# Chemistry of a minibinder interface on target p063

## The target surface and the starting design

The target, p063, may be one domain of a larger protein. Its binding site poses a mixed chemical problem. Much of the surface is greasy, built from a helix, short strands and a proline-containing loop, and it calls for nonpolar side chains. Running through it is a strand whose backbone offers hydrogen bonds, which must be met by a partner of the right shape and polarity. The binder is a 68-residue minibinder. Both chains are numbered sequentially.

Target sequence: MNRIVASAVRYNGITFSMPAPARHSDILRPLYDLSETTAICCEQGFLTDTGEFLGRIGAKQLVKDMSQPTIRDTHRTELFSEDLW

Starting design: MKDVEVYEIPISELFEHIEKNSGDKYVFYIQLDPNDPVYVFEFKDEDAFTKFFSKVLKKIIKKHLEKQ

Backbone model:
Amino acid sequence: MNRIVASAVRYNGITFSMPAPARHSDILRPLYDLSETTAICCEQGFLTDTGEFLGRIGAKQLVKDMSQPTIRDTHRTELFSEDLW
Amino acid sequence: MKDVEVYEIPISELFEHIEKNSGDKYVFYIQLDPNDPVYVFEFKDEDAFTKFFSKVLKKIIKKHLEKQ
């Protein structure tokens, strides 16, 4: 895996994602309508180019390791979708 | 166009699909198992998404469990 490609959330082994420029709120809102518990308990992260899920910390590390272009550079340990799109 | 389209793609096609659908669509991807195909939801607009997402998601989860 070489890059982050989409916002994603994960619940109980299931990964939900949407293409850029969607953010985590865009994914979580419809999940909340389906199941409030599912939305509240989701881990927020990102999808890679190989279809793997990474949490915000792992995704930040991948962006750094692969020198993926960002539109906002921060020293935070977590990646946010605003950093990318 | 139809309010919602649901179909499967192999995980090897996911990245190209994401790139093609950047920007303008209500497109949702669901990965139930790393060995299963990716489920793709394409909604015409926000109203279609709100009306149909839960029904379609329930159908896909049911179909997945029946394959087990």
């Amino acid at each position: 895996m070489n890059r982050i490609v989409a916002s994603a959330v994960r619940y109980n082994g299931i990964t939900f994602s949407m293409p850029a420029p969607a953010r985590h709120s865009d994914i979580l809102r419809p999940l909340y309508d389906l199941s409030e518990t599912t939305a509240i308990c989701c881990e927020q992260g990102f999808l890679t180019d190989t279809g793997e899920f990474l949490g915000r910390i792992g995704a930040k590390q991948l962006v750094k390791d692969m020198s993926q272009p960002t539109i906002r550079d921060t020293h935070r340990t977590e990646l946010f979708s605003e950093d990318l799109w | 166009m139809k309010d919602v389209e649901v179909y499967e793609i192999p995980i090897s096609e996911l990245f190209e699909h994401i790139e093609k659908n950047s920007g303008d669509k209500y497109v949702f991807y669901i990965q139930l198992d790393p060995n299963d195909p990716v489920y793709v939801f394409e909604f015409k607009d926000e109203d279609a998404f709100t009306k149909f997402f839960s029904k379609v998601l329930k159908k896909i989860i049911k179909k997945h469990l029946e394959k087990q």

The structures and the effects on binding described here were all computed, not measured, and whether any of these designs really binds is unknown.

In the starting model, strand 2 of the binder lay along the target strand containing Thr15 and Ser17. Binder residues Tyr29 and Gln31 paired with those two residues through their backbones. Helix 2 of the binder covered target Pro30 and Leu34, while helix 1 reached target residues Val5, Leu47, Asp49 and Gly51. Each mutant below was compared with the working design, meaning the best design up to that point.

## Helix 2 and strand 2 over Pro19, Pro30 and Leu34

The swap F49Y, in helix 2 of the binder, was predicted to have a neutral influence on binding to the target. Phe49 packed against target Pro30. Tyr49 kept that contact, and its side chain added a hydrogen bond to the backbone of target Asp26. The added polar contact may simply have offset the cost of placing a hydroxyl there. The working design stayed as it was.

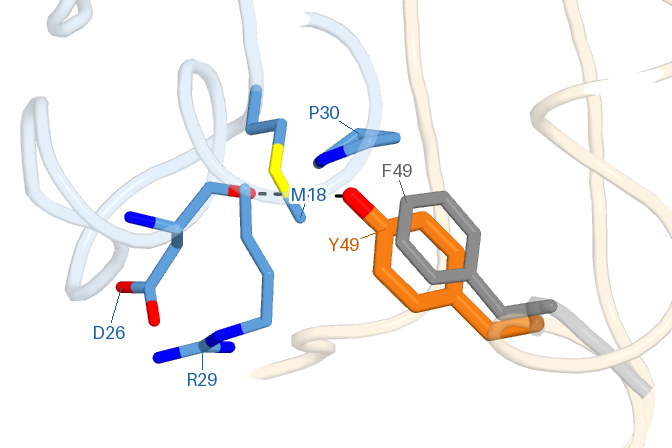
Close-up of F49Y, with the old side chain in gray, the new one in orange and target residues Met18, Asp26, Arg29 and Pro30 in blue. Only one of the repeated predictions is pictured each time, with dashes for its possible hydrogen bonds; only those that persist from model to model count as bonds in the text.

In the V27P mutant, the modelled interaction with the target was weakened. Val27 sits in strand 2 of the binder and packed on target Pro19, and Pro27 still did so. The listed contact therefore does not account for the loss. Proline's restricted backbone, which generally suits strands poorly, is a likely reason. The swap was not kept.

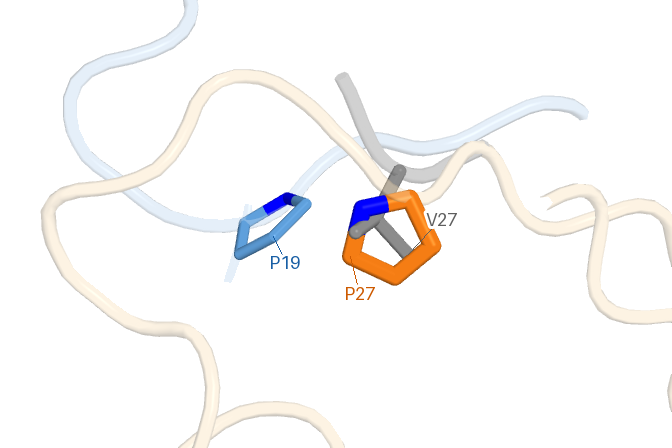
Close-up of V27P beside target residue Pro19.

With S54A/L57M made in helix 2, the binder was predicted to bind the target better. Ser54 had only grazed target Leu34, and Ala54 did the same. Leu57 packed on target Leu34, and Met57 held that contact. Elsewhere, binder Ile18 gained packing on target Ala6, and the Ser22 side chain gained a hydrogen bond to the backbone of target Ala20, while Leu14 lost its packing on target Leu47. Methionine's flexibility may have helped it settle on this nonpolar surface, but the two swaps were not separated. Both were carried into the working design.

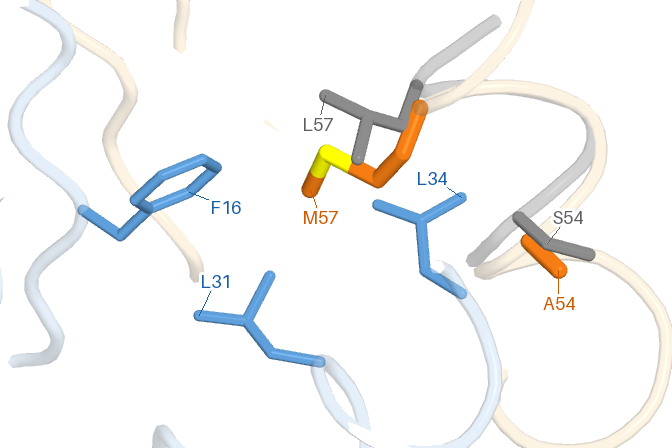
Close-up of S54A/L57M near target residues Phe16, Leu31 and Leu34.

## The connecting loops and position 49

The swap D33G, in the loop after strand 2 of the binder, was predicted to have a neutral influence on binding to the target. Asp33 had no lasting contact with the target, and Gly33 only brushed target Gly13. Binder Phe28 shifted its packing from target Pro30 to target Phe16. With so little contact at position 33 to begin with, removing the charge probably had little to disturb. The working design was unchanged.

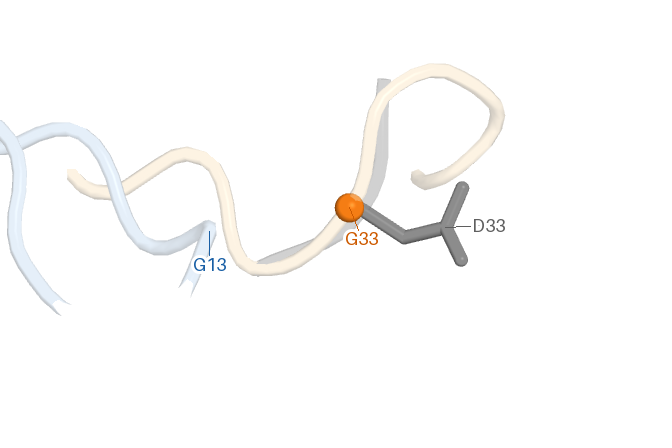
Close-up of D33G near target residue Gly13.

In the F49Y mutant, now built on the design carrying Ala54 and Met57, the modelled interaction with the target was greatly weakened. Tyr49 again packed on target Pro30, and its side chain again hydrogen-bonded to the backbone of target Asp26. Around it, binder Ile18 lost target Ala6, Phe28 lost target Pro30 and Tyr29 lost target Met18. Leu14 regained target Leu47, and both Phe28 and Met57 gained target Phe16. The same swap had been neutral in the starting design, so its effect depended on its surroundings, and the contacts do not show why. Phe49 was retained.

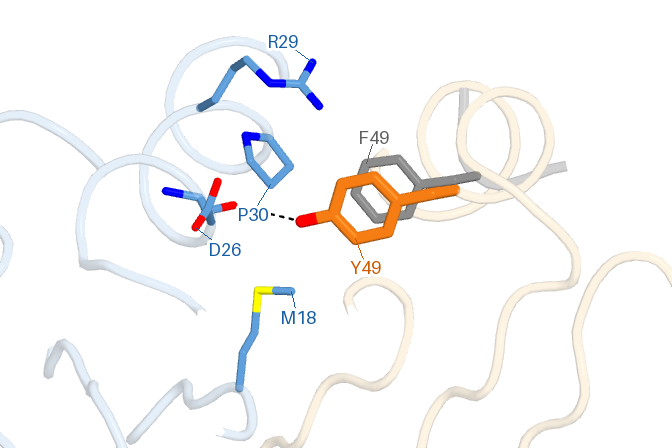
Close-up of F49Y in the later design, with target residues Met18, Asp26, Arg29 and Pro30.

If N21V/K25L was made, the binder was predicted to bind the target worse. Asn21, at the end of helix 1, had made only slight contact with target Pro19, and Val21 did no more. Lys25, in the following loop, had grazed target Met18, and Leu25 lost even that. The hydrogen bond from the Ser22 side chain to target Ala20 also disappeared, as did the packing of Ile18 on target Ala6. Nonpolar side chains that find no partner probably gain little here. Neither swap was kept.

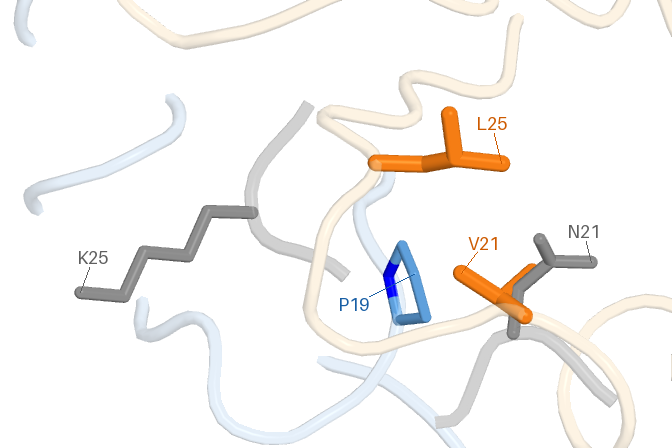
Close-up of N21V/K25L, with the old binder laid onto the new pose, near target residue Pro19.

## The strand pairing and the proline loop

The swaps L14Q/Q31P were predicted to strongly disfavor binding to the target. Leu14, in helix 1 of the binder, had lightly touched target Leu47 and Gly51. Gln31, in strand 2, paired with target Thr15 through its backbone, packed on the same residue, and used its side chain to hydrogen-bond to the backbone of target Gly51. With both swaps in place, the model no longer placed the binder reliably, so no new contacts can be read. Proline is poorly suited to strand pairing, which is a plausible cause, though the added polarity at position 14 may have contributed. The working design stood.

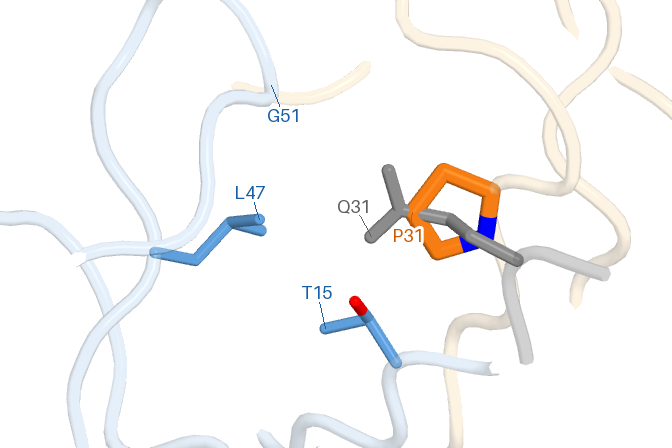
Close-up of Q31P near target residues Thr15, Leu47 and Gly51.

In the F28Y/Y29M mutant, the modelled interaction with the target was weakened. Phe28 had packed on target Met18, Ile27 and Pro30. Tyr28 kept all three, added target Phe16, and made a side-chain hydrogen bond to the backbone of Ile27. Met29 preserved every contact of Tyr29, including the backbone pairing with target Ser17. Only the packing of Ile18 on target Ala6 was lost. These contacts do not explain the decline, and the pair leaves open which swap was responsible. Neither was kept.

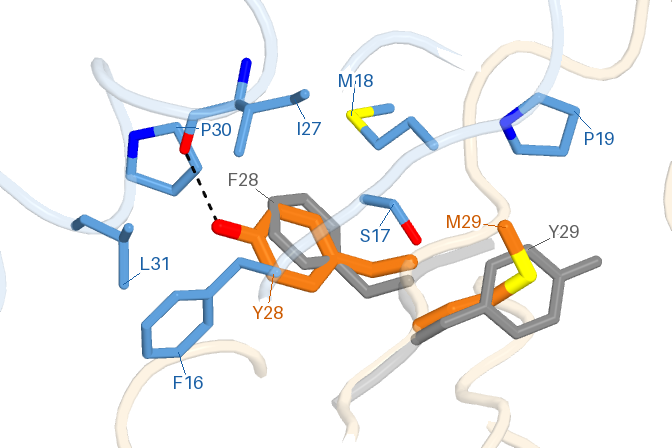
Close-up of F28Y/Y29M, with target residues Phe16, Ser17, Met18, Pro19, Ile27, Pro30 and Leu31.

With S22F/F53I made, the binder was predicted to bind the target about equally well. Ser22 gave up its side-chain hydrogen bond to the backbone of target Ala20, and Phe22 packed on target Ala20 and Pro21 instead. In helix 2, Ile53 kept the packing of Phe53 on target Pro30. Other contacts moved, with Phe49 losing Pro30 and Met57 trading target Leu34 for Phe16. New nonpolar contact in the loop may have been balanced by losses around helix 2. The working design did not change.

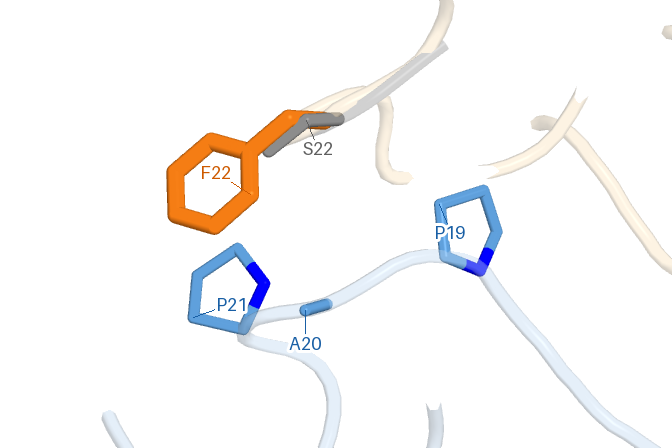
Close-up of S22F near target residues Pro19, Ala20 and Pro21.

## Aromatic side chains and the Gly51 hydrogen bond

The swaps F49L/F53D, both in helix 2 of the binder, were predicted to disfavor binding to the target. Leu49 still packed on target Pro30, as Phe49 had, but Asp53 lost the contact that Phe53 made with the same proline. A new salt bridge between binder Glu19 and target Arg3 did not rescue the mutant. Putting a charge where a nonpolar ring had been is a likely reason, although F49L may have played a part. Both phenylalanines were retained.

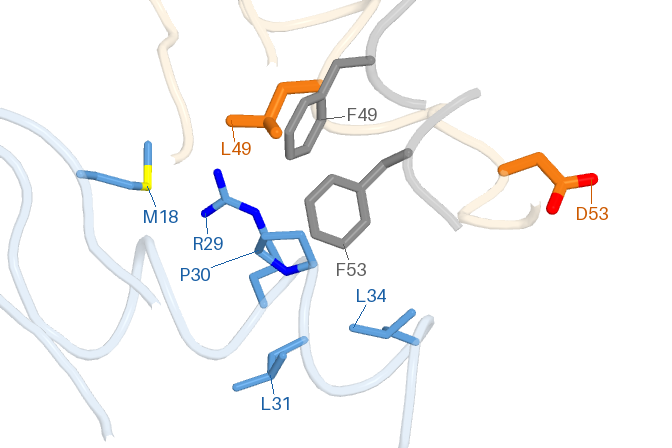
Close-up of F49L/F53D near target residues Met18, Arg29, Pro30, Leu31 and Leu34.

In the E19Y/Y29F mutant, the modelled interaction with the target was weakened. Glu19, in helix 1, had no lasting contact with the target, and neither did Tyr19. Phe29 kept the backbone pairing with target Ser17 and the packing on Pro19, but lost Tyr29's packing on Ser17 and Met18. The missing hydroxyl may account for some of that reduced contact, though the swaps were not tested apart. The working design was kept.

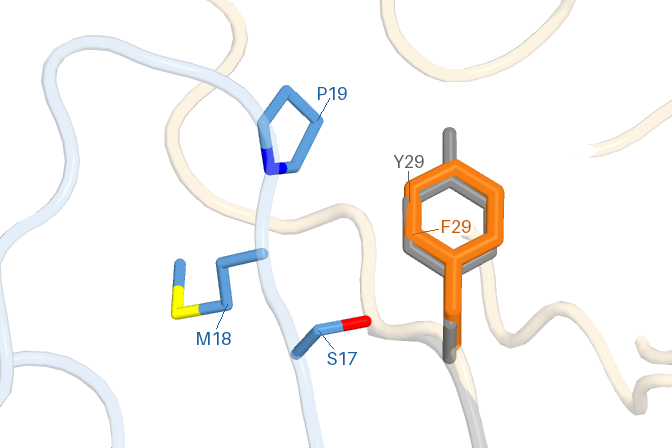
Close-up of Y29F near target residues Ser17, Met18 and Pro19.

If Q31D/I61F was made, the binder was predicted to bind the target far worse. Asp31 kept the backbone pairing with target Thr15, but lost both the packing on that residue and the side-chain hydrogen bond to the backbone of Gly51. In helix 2, Ile61 had only skimmed target Leu34, whereas Phe61 packed on target Ile14 and Phe16. That extra nonpolar contact did not compensate. Aspartate is shorter than glutamine and charged, which probably suits this spot poorly. Neither swap was carried forward.

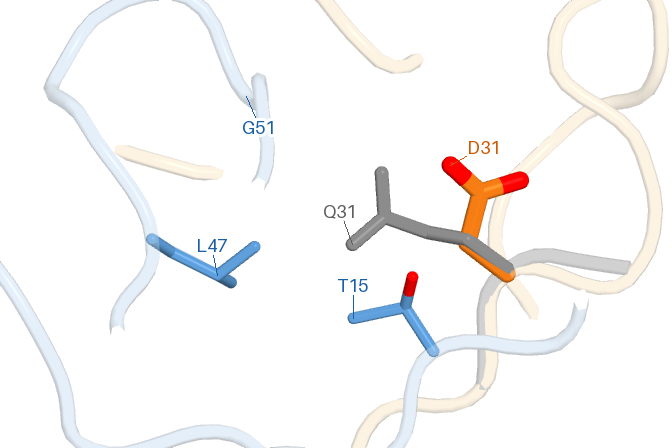
Close-up of Q31D near target residues Thr15, Leu47 and Gly51.

The swaps L14M/I30M were predicted to have a neutral influence on binding to the target. Met14, in helix 1, packed on target Leu47, which Leu14 had only touched. Met30, in strand 2, stayed on target Phe16, as Ile30 had. Phe28 and Met57 both gained target Phe16, while Phe28 lost target Pro30. Exchanging one nonpolar side chain for another probably left the character of the surface much the same. The working design stayed in place.

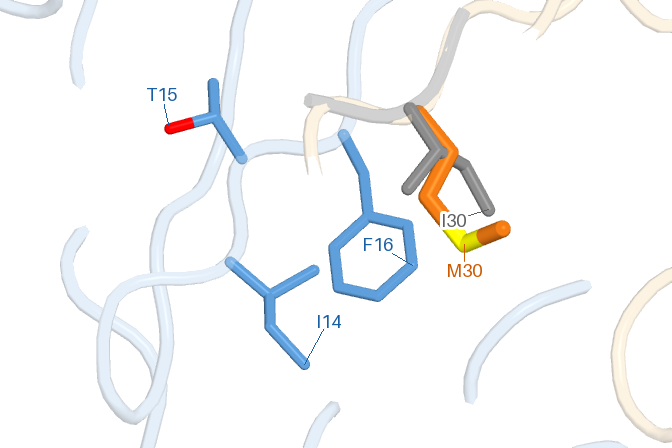
Close-up of I30M near target residues Ile14, Thr15 and Phe16.

## From Val5 and Asp49 across to Ala20 and Phe16

In the F15L/S22K mutant, the modelled interaction with the target was preserved. Leu15, in helix 1, held the packing of Phe15 on target Val5 and Asp49. Lys22 lost the side-chain hydrogen bond that Ser22 made to the backbone of target Ala20 and only skirted Pro19 and Ala20. A salt bridge formed between binder Glu19 and target Arg3, while packing was lost from Ile18, Gln31 and Met57. These gains and losses may roughly cancel. Neither swap was adopted.

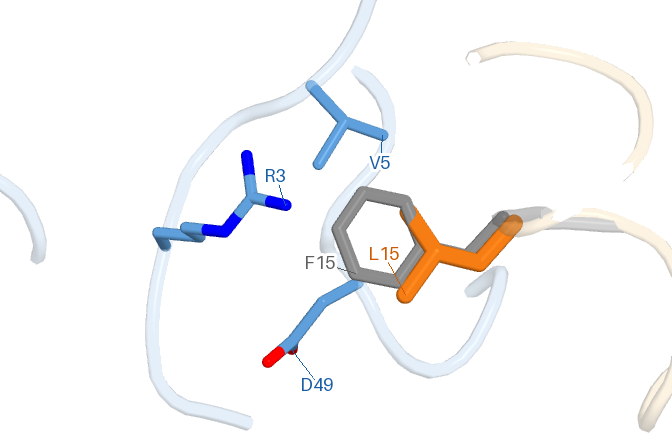
Close-up of F15L near target residues Arg3, Val5 and Asp49.

With Y29K/Q31E made, the binder was predicted to bind the target far worse. Tyr29 had paired with target Ser17 and packed on Ser17, Met18 and Pro19. Gln31 had paired with target Thr15 and reached the backbone of Gly51 with its side chain. The model could not place the mutant dependably, so the fate of these contacts is unknown. Two new charges in the middle of the strand are a plausible cause, but their effects cannot be separated. Tyr29 and Gln31 were kept.

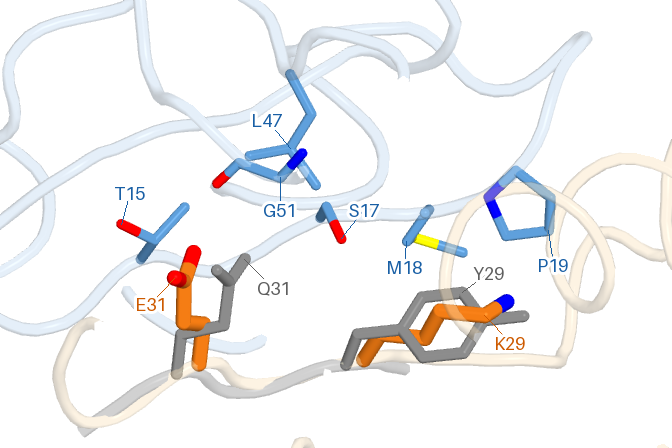
Close-up of Y29K/Q31E near target residues Thr15, Ser17, Met18, Pro19, Leu47 and Gly51.

The swap S22Y, in the loop between helix 1 and strand 2, was predicted to favor binding to the target. Ser22 had made a side-chain hydrogen bond to the backbone of target Ala20. Tyr22 gave that up and packed on target Ala20 and Pro21, and binder Phe28 gained target Phe16. A large aromatic side chain probably covers this loop better than a small polar one. Phenylalanine had made the same two contacts without a net gain, but alongside F53I, so the two aromatics cannot be compared directly. Tyr22 joined the working design.

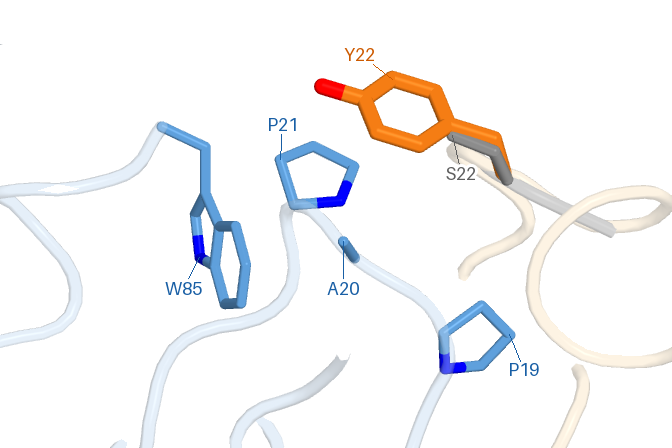
Close-up of S22Y near target residues Pro19, Ala20, Pro21 and Trp85.

In the L32F mutant, the modelled interaction with the target was weakened. Leu32, just after strand 2 of the binder, packed on target Ile14, and Phe32 did too. The neighboring Gln31, however, lost its packing on target Thr15. The bulkier ring may have disturbed this neighbor. Leu32 was retained.

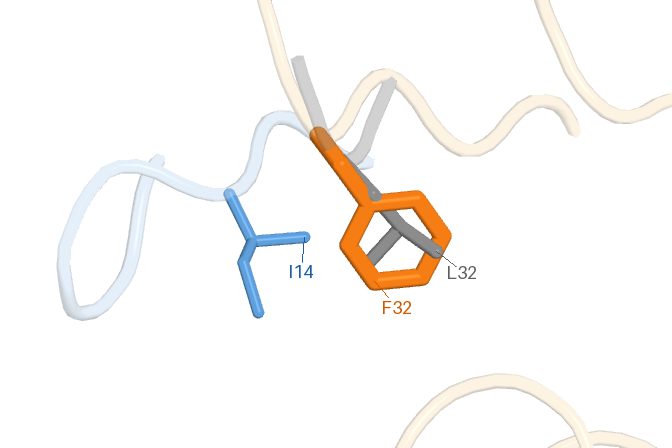
Close-up of L32F near target residue Ile14.

If F15N was made, the binder was predicted to bind the target about equally well. Phe15 had packed on target Val5 and Asp49, and Asn15 kept only Asp49. Losing a nonpolar contact without a clear penalty suggests that this edge of the interface contributes little, in line with the neutral result for F15L/S22K. Phe15 stayed in the working design.

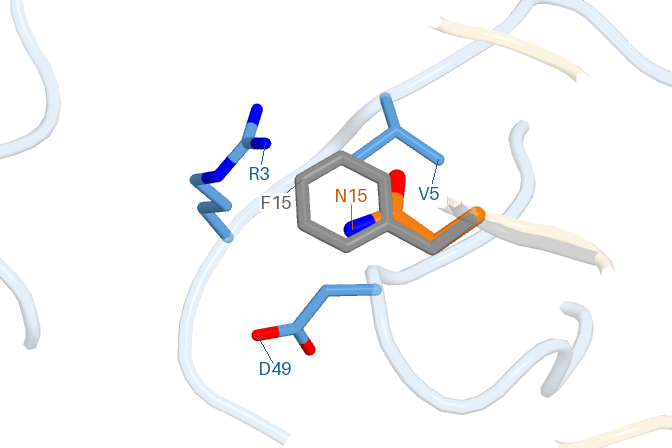
Close-up of F15N near target residues Arg3, Val5 and Asp49.

The swaps I30A/I60V were predicted to favor binding to the target. In strand 2, Ala30 still packed on target Phe16, as Ile30 had, despite its smaller size. In helix 2, neither Ile60 nor Val60 held any lasting contact with the target. Binder Phe53 gained packing on target Leu31. Less bulk beneath the interface may have let the helix settle closer, but the swaps were made together and neither can be credited alone. Both were carried forward.

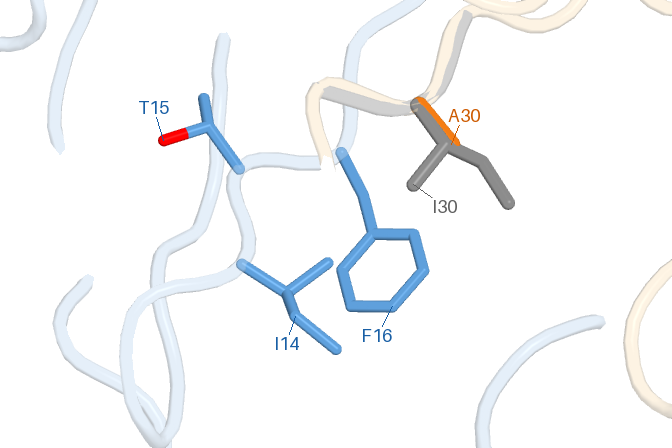
Close-up of I30A near target residues Ile14, Thr15 and Phe16.

## The final interface

The last working design was also the best overall, and it was predicted to bind far better than the starting design. It carries S22Y, I30A, S54A, L57M and I60V.

Final design: MKDVEVYEIPISELFEHIEKNYGDKYVFYAQLDPNDPVYVFEFKDEDAFTKFFAKVMKKVIKKHLEKQ

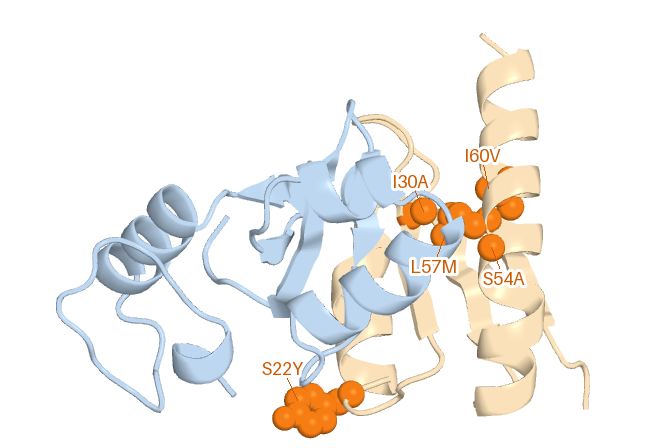
The whole final complex, with the target in pale blue, the binder in pale orange and the side chains that differ from the start shown as orange spheres.

## What this target wants from a binder

The predictions favor a binder strand that pairs with target Thr15 and Ser17, flanked by nonpolar and aromatic side chains. Position 31 appears the most demanding. Glutamine there joins the backbone pairing and also reaches the backbone of target Gly51 with its side chain. Proline, aspartate and glutamate all accompanied large predicted losses, though always with a second swap. Tyrosine is favored at position 29, where phenylalanine, methionine and lysine each appeared in weaker mutants, again never alone. Proline should be avoided at position 27, where it was tested by itself.

Over target Pro30, Leu31 and Leu34, helix 2 should present nonpolar side chains. Phenylalanine is the safest choice at position 49, since tyrosine ranged from neutral to strongly unfavorable depending on the surrounding design. Position 53 tolerated isoleucine in a neutral pair, while aspartate appeared in a weaker one. Methionine at position 57 is favored together with alanine at position 54.

Near target Ala20 and Pro21, tyrosine at position 22 has the clearest support, because it was predicted to help on its own. Against target Phe16, a small alanine at position 30 is enough, with its benefit shared uncertainly with valine at position 60. Leucine is preferred to phenylalanine at position 32 against target Ile14. Positions 15 and 33 look more forgiving, as asparagine and glycine, respectively, were neutral there. Overall, the predictions advise against charges in the central strand or on the Pro30 face, against proline in the pairing strand, and against assuming that an added contact or hydrogen bond will by itself improve binding.